Student: The target is the dinitrogenase iron-molybdenum cofactor protein from Desulfovibrionales: MMKDERGRQVLVVVQDGQVAPRFDLALEVVMSRDDADSVRTLILAQNSAEKLCHLILESGIDAVICGGIEEEHHQFLAWKKVKITDNVIGPMEWALDRWKAGLLKPGDIFERCVGWTASSHGES

The starting binder is a nanobody: QVQLQESGGGLVQAGGSLRLSCAASGNTDSIFYMGWYRQAPGKEREFVASILLGDFLEYADSVKGRFTISRDNAKNTVYLQMNSLKPEDTAVYYCAVNREFNFRDWDEYKYWGQGTQVTVSS

Predicted structure:
Amino acid sequence: MMKDERGRQVLVVVQDGQVAPRFDLALEVVMSRDDADSVRTLILAQNSAEKLCHLILESGIDAVICGGIEEEHHQFLAWKKVKITDNVIGPMEWALDRWKAGLLKPGDIFERCVGWTASSHGES
Amino acid sequence: QVQLQESGGGLVQAGGSLRLSCAASGNTDSIFYMGWYRQAPGKEREFVASILLGDFLEYADSVKGRFTISRDNAKNTVYLQMNSLKPEDTAVYYCAVNREFNFRDWDEYKYWGQGTQVTVSS
């Protein structure tokens, strides 16, 4: 059959416009695709990693962007063939743009105009 | 087959409240998405609010903070609590459901109700 699914679907857990620091505590998710500019924002009244995982699987999400995620949930989603880019720190739109460009990696931190990186020369 | 029955529309003064209900019946297993749309005279149908998997909520910007969507877990019934109503909210409100979430075709819904009229007088 086709590889007509060239667009991959992504979910970002969000807090206050940023990638949420904790997957299991997030109350907001943004869903998008790597071949579209549009996004959908969904809100969960009470945090639940179980409900988030359920949404991810039932919605056919291929990739998740988050901050910290407990190993249990990381392993579960990875076993279900969902790619996880974790330990991301920065604005949600920035993370999403980098993901769509194929440049987002685990541990990526949004660069501030005032340099303070702990790795100074590594600046990565 | 899924059948949808809306209720709760009516005439209300600006600033007032109404609660709409949509009961789904028939083959309701695996309903993924339930939501509300509205159509004012001379305008295109527009999204109002939705609830996915019973837990995830989505709202149009024009109704955030005034409308609340909810679901009765014991039944396939969704509610739309409409507060602080404005004349601009006057429209026929339609319930819609889909058994599958198709991210690529976000507005394609399989089942629609007949609609319930909401009229907000000033």

How does it sit?

Tutor: Every structure and binding effect here is computed rather than measured. Numbering runs sequentially along each chain, without an antibody scheme.

In the binder's CDR2 loop, Phe56 nestles among target Leu42, Leu44, Lys51, Leu52 and Leu55, while binder Asp55 and Glu58 form salt bridges with target Lys51 and Arg40. From CDR3, Phe101 and Phe103 lie against the target strand bearing Met31.

Student: The first round substitutes Ser30Asn and Leu52Ile in the binder. What happens?

Tutor: Ser30 has no stable contact, and binder Leu52 rests on target Leu42. Predicted affinity increases, making this the incumbent, the design that later substitutions build on. Asn30 stays free and Ile52 still meets target Leu42. Its branching may fit that strand better, but neither substitution is tested alone.

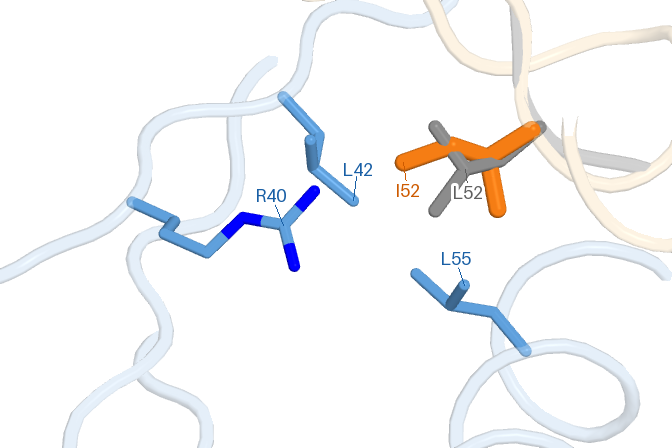
Leu52Ile beside target Arg40, Leu42 and Leu55, with the old side chain gray, the new orange and target residues blue. Here and below, any dashes link polar atoms that lie close in one sampled model; the description keeps to bonds found in a majority of the models.

Student: What about Asn102Asp?

Tutor: This CDR3 asparagine has no lasting partner. The variant scores level with the incumbent and is set aside. The aspartate finds no partner either.

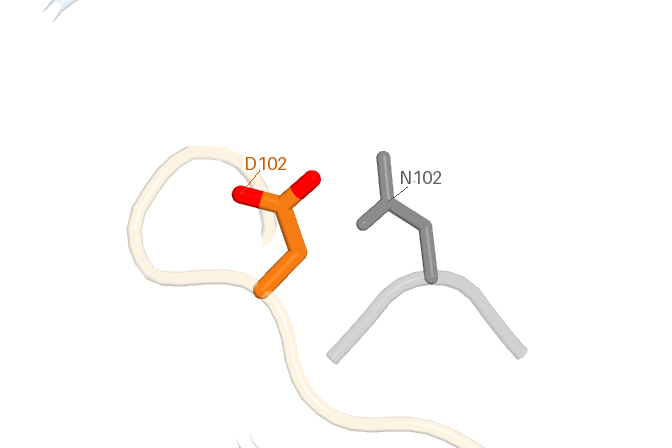
Asn102Asp, with the old binder overlaid on the new pose and no target residue near enough to draw.

Student: And Trp106Arg?

Tutor: Trp106, in CDR3, leans on target Arg40. The modelled interface improves, and the substitution is kept. Arg106 lies against the same arginine despite their like charges, and binder Asn102 gains a backbone hydrogen bond to it. Arginines can stack their flat ends, which may make the pairing tolerable.

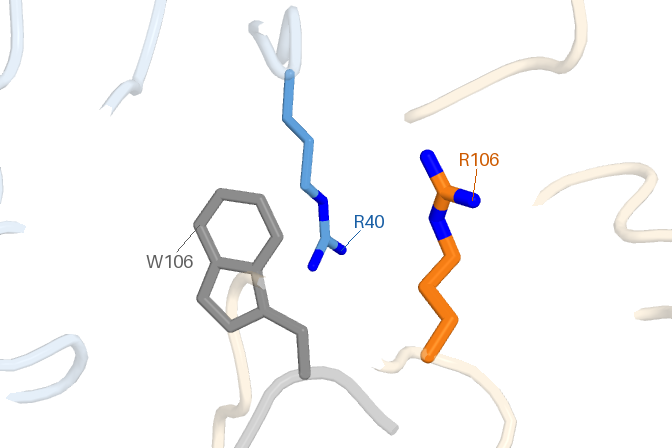
Trp106Arg beside target Arg40, with the old binder overlaid on the new pose.

Student: How do Phe56Tyr, Phe101Leu, Phe103Met and Arg104Tyr fare?

Tutor: Phe56 occupies the leucine patch, Phe101 and Phe103 cover target Met31, and Arg104 now pairs with target Asp35. Predicted affinity decreases sharply. Tyr56 trades packing on target Leu52 for a hydrogen bond to its backbone, Leu101 loses target Met31 and Arg40, Met103 loses target Ser32 and Arg33, and Tyr104 forms no salt bridge. Thinner packing probably contributes, though blame cannot be divided.

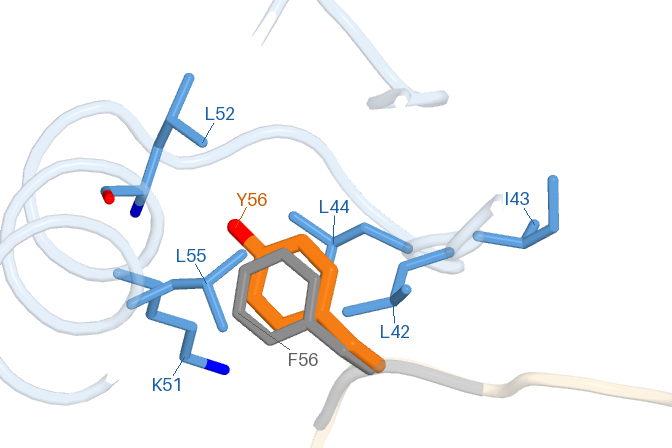
Phe56Tyr among target Leu42, Ile43, Leu44, Lys51, Leu52 and Leu55.

Student: What does Asp29Ser do?

Tutor: Asp29, in CDR1, makes no persistent contact. Predicted affinity is essentially unchanged, so the incumbent stands. Serine is equally unengaged, which probably explains it.

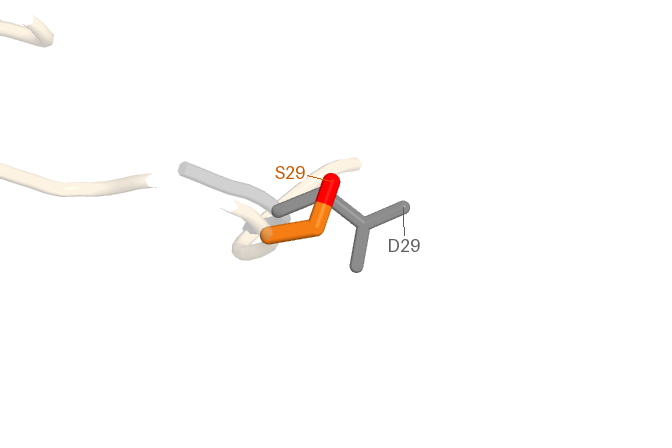
Asp29Ser, with no target residue near enough to draw.

Student: And Tyr33Lys with Leu57His?

Tutor: Tyr33 grazes target Arg40, and binder Leu57 hydrogen-bonds backbone to backbone with target Ile43. The pair scores below the incumbent. His57 preserves that bond, while Lys33 brings positive charge near target Arg40. Repulsion is plausible, but the histidine could also matter.

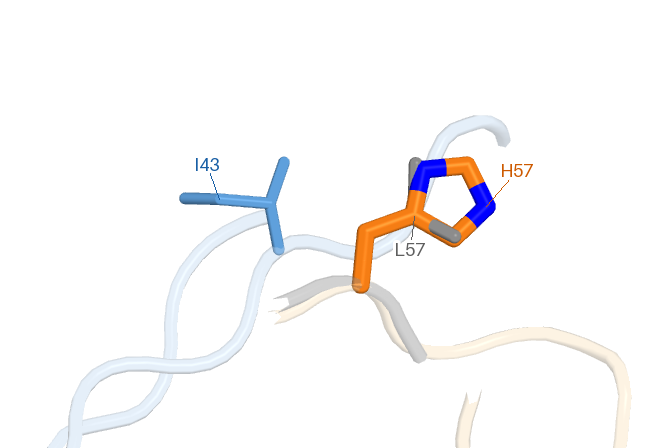
Leu57His beside target Ile43.

Student: Next are Tyr33Asp, Ile52Phe, Asp55Arg and Glu58Ile.

Tutor: Tyr33 brushes target Arg40, Ile52 touches target Leu42, and the two acids bridge to target Lys51 and Arg40. The modelled interface deteriorates severely. No reliable pose emerges, so I can only infer that removing both acids and facing a lysine with arginine is costly.

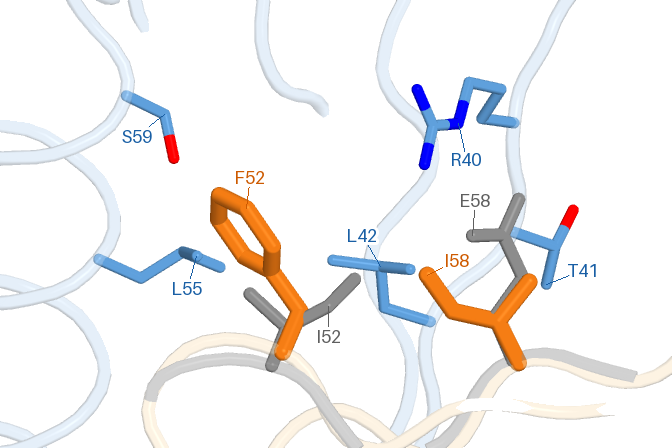
Glu58Ile and Ile52Phe overlaid on the earlier pose, near target Arg40, Leu42 and Leu55.

Student: What about Phe56Asn, Glu58Tyr, Phe101Tyr and Phe103Val?

Tutor: These phenylalanines cover the target's leucine patch and Met31, and binder Glu58 pairs with target Arg40. The variant scores far below the incumbent. It docks differently, with Asn56 and Tyr58 scarcely touching and Tyr101 and Val103 against target Val39. The original pose may need those large hydrophobic anchors.

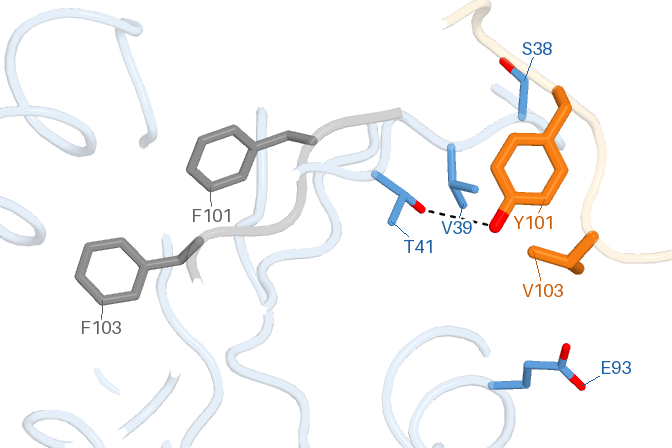
Phe103Val and Phe101Tyr near target Val39, Thr41 and Glu93, with the old binder overlaid on the new pose.

Student: And Phe32Leu with Leu53Ile?

Tutor: Both originals touch Glu58 on the target's helix, where Leu53 also meets target His54 and Leu55. Predicted affinity decreases. Ile53 keeps its partners, but Leu32 hardly reaches the glutamate, and binder Arg104 loses its bridge to target Asp35. A ring's reach at position 32 may help, though this round does not isolate it.

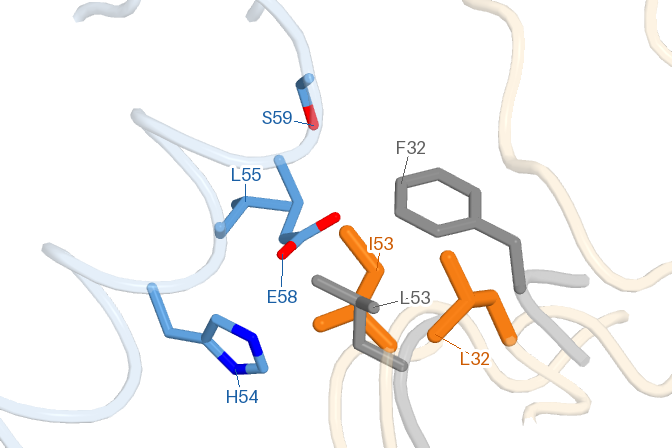
Leu53Ile and Phe32Leu beside target His54, Leu55, Glu58 and Ser59.

Student: What does Phe32Tyr do alone?

Tutor: Phe32 rests against target Glu58. The modelled interface holds steady, and phenylalanine stays. Tyr32 retains that contact and hydrogen-bonds to target Ser59, perhaps only repaying the cost of taking its hydroxyl out of water.

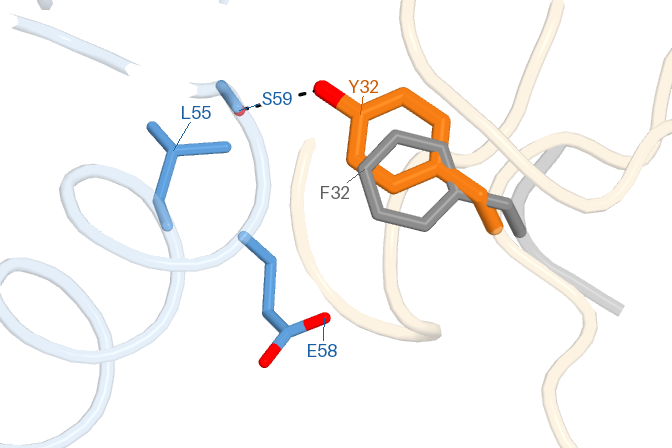
Phe32Tyr beside target Leu55, Glu58 and Ser59.

Student: Next come Tyr33Ala, Asn102Asp, Arg104Glu and Lys110Ala.

Tutor: Tyr33 skims target Arg40, Asn102 has a backbone hydrogen bond to it, and Lys110 has no regular partner. Arg104 pairs with target Asp35 but sits near target Arg33. This set scores above the incumbent and replaces it. Glu104 forms a salt bridge with target Arg33, Asp102 keeps the backbone bond, and neither alanine makes stable contact. Turning repulsion into attraction is a likely reason, although all four substitutions share the result.

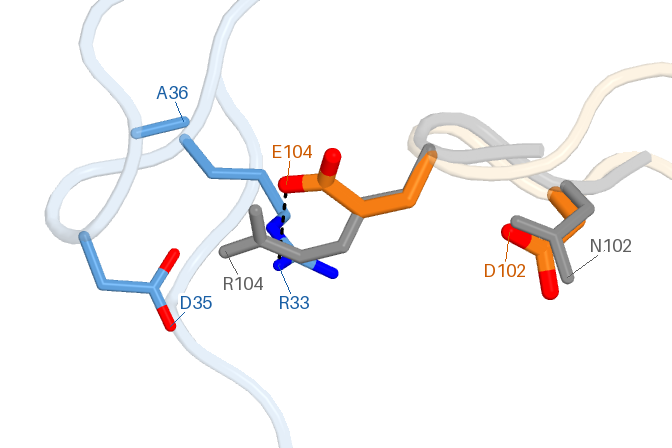
Arg104Glu and Asn102Asp, with target Arg33, Asp35 and Ala36.

Student: What if Glu104Arg and Arg106Trp restore those starting residues?

Tutor: Glu104 pairs with target Arg33, and Arg106 lies along target Arg40. The modelled interface deteriorates. Trp106 still touches target Arg40, while Arg104 regains target Asp35 along with the like-charge encounter. That fits the electrostatic reading, though either reversal could contribute.

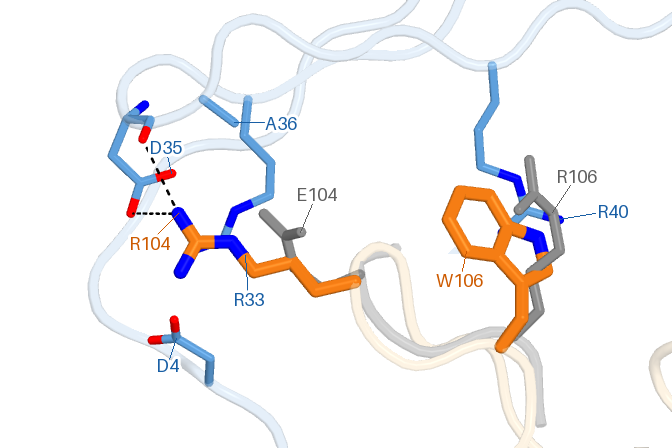
Glu104Arg and Arg106Trp near target Arg33, Asp35 and Arg40.

Student: How about Leu53Glu, Phe101Asn, Glu104Gln and Arg106Trp?

Tutor: Leu53 sits on the target helix, Phe101 on target Met31 and Ser59, and the other two on target Arg33 and Arg40. There is a large decrease in predicted affinity. The pose shifts, Gln104 makes no salt bridge, and binder Phe103 leaves target Met31 and Ser32. Trp106 gains contacts, apparently without compensating for two hydrophobic anchors turning polar.

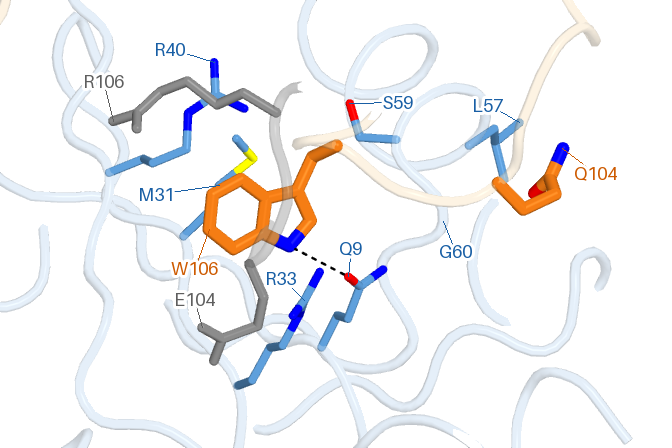
Arg106Trp and Glu104Gln near target Gln9, Met31, Arg33 and Arg40, with the old binder overlaid on the new pose.

Student: And Leu53Trp, Phe56Ile, Glu58Trp and Glu104Tyr?

Tutor: Leu53 and Phe56 share target Leu55, and the glutamates pair with target Arg40 and Arg33. This variant scores far below the incumbent. Its pose is too uncertain to read, but crowding and lost charge pairing are reasonable suspects.

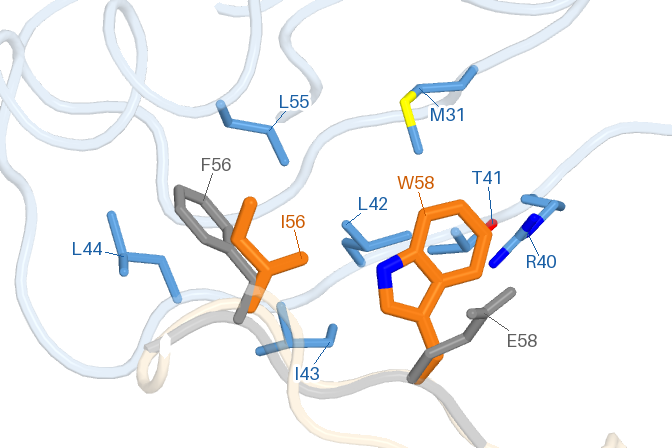
Phe56Ile and Glu58Trp overlaid on the earlier pose, near target Arg40, Leu42, Leu44 and Leu55.

Student: What about Phe101Leu with Glu104Asp?

Tutor: Phe101 spans target Met31 and Ser59, while Glu104 both lies against and pairs with target Arg33. Predicted affinity decreases. Leu101 loses the methionine, and Asp104 bridges to target Arg6 and Arg33 but no longer packs against the latter. An extra salt bridge seems not to replace the reach of longer side chains.

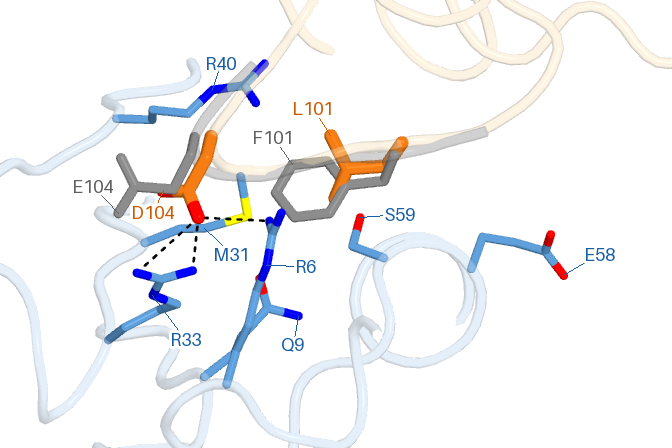
Phe101Leu and Glu104Asp near target Arg6, Met31, Arg33 and Ser59.

Student: And Asp55Lys, Leu57Arg, Asp102Tyr and Phe103Leu?

Tutor: Asp55 pairs with target Lys51, binder Leu57 and Asp102 have backbone bonds with target Ile43 and Arg40, and Phe103 covers target Met31, Ser32, Arg33 and Arg40. The modelled interface deteriorates greatly. No dependable pose remains to explain why, though added positive charge probably suits this basic surface poorly.

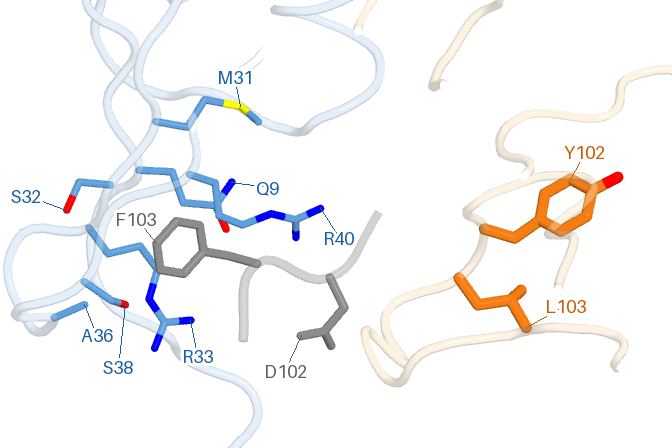
Phe103Leu and Asp102Tyr overlaid on the earlier pose, near target Met31, Ser32, Arg33 and Arg40.

Student: Which design is best overall?

Tutor: The incumbent from round eleven, carrying Ser30Asn, Tyr33Ala, Leu52Ile, Asn102Asp, Arg104Glu, Trp106Arg and Lys110Ala. It scores far above the start, with a confidently predicted interface: QVQLQESGGGLVQAGGSLRLSCAASGNTDNIFAMGWYRQAPGKEREFVASIILGDFLEYADSVKGRFTISRDNAKNTVYLQMNSLKPEDTAVYYCAVNREFDFEDRDEYAYWGQGTQVTVSS

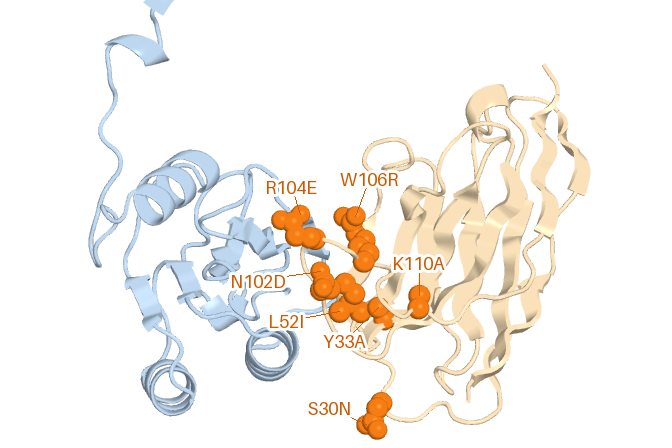
The final complex, with the target pale blue, the binder pale orange and side chains changed from the start as orange spheres.

Student: So what does this target want?

Tutor: The predictions favor hydrophobic anchors bordered by acids. On the binder, that means Phe56 in the leucine patch, Ile52 beside it, Leu53 and an aromatic residue 32 on the helix, and Phe101 and Phe103 over target Met31. Binder Asp55, Glu58 and Glu104 answer target Lys51, Arg40 and Arg33, while positions 57 and 102 supply backbone hydrogen bonds.

They disfavor shrinking the anchors, making them polar, or replacing the acids with basic or bulky hydrophobic residues, although that evidence comes from grouped substitutions. Charge alone is an incomplete guide, since arginine at binder position 106 is favored over tryptophan even beside target Arg40.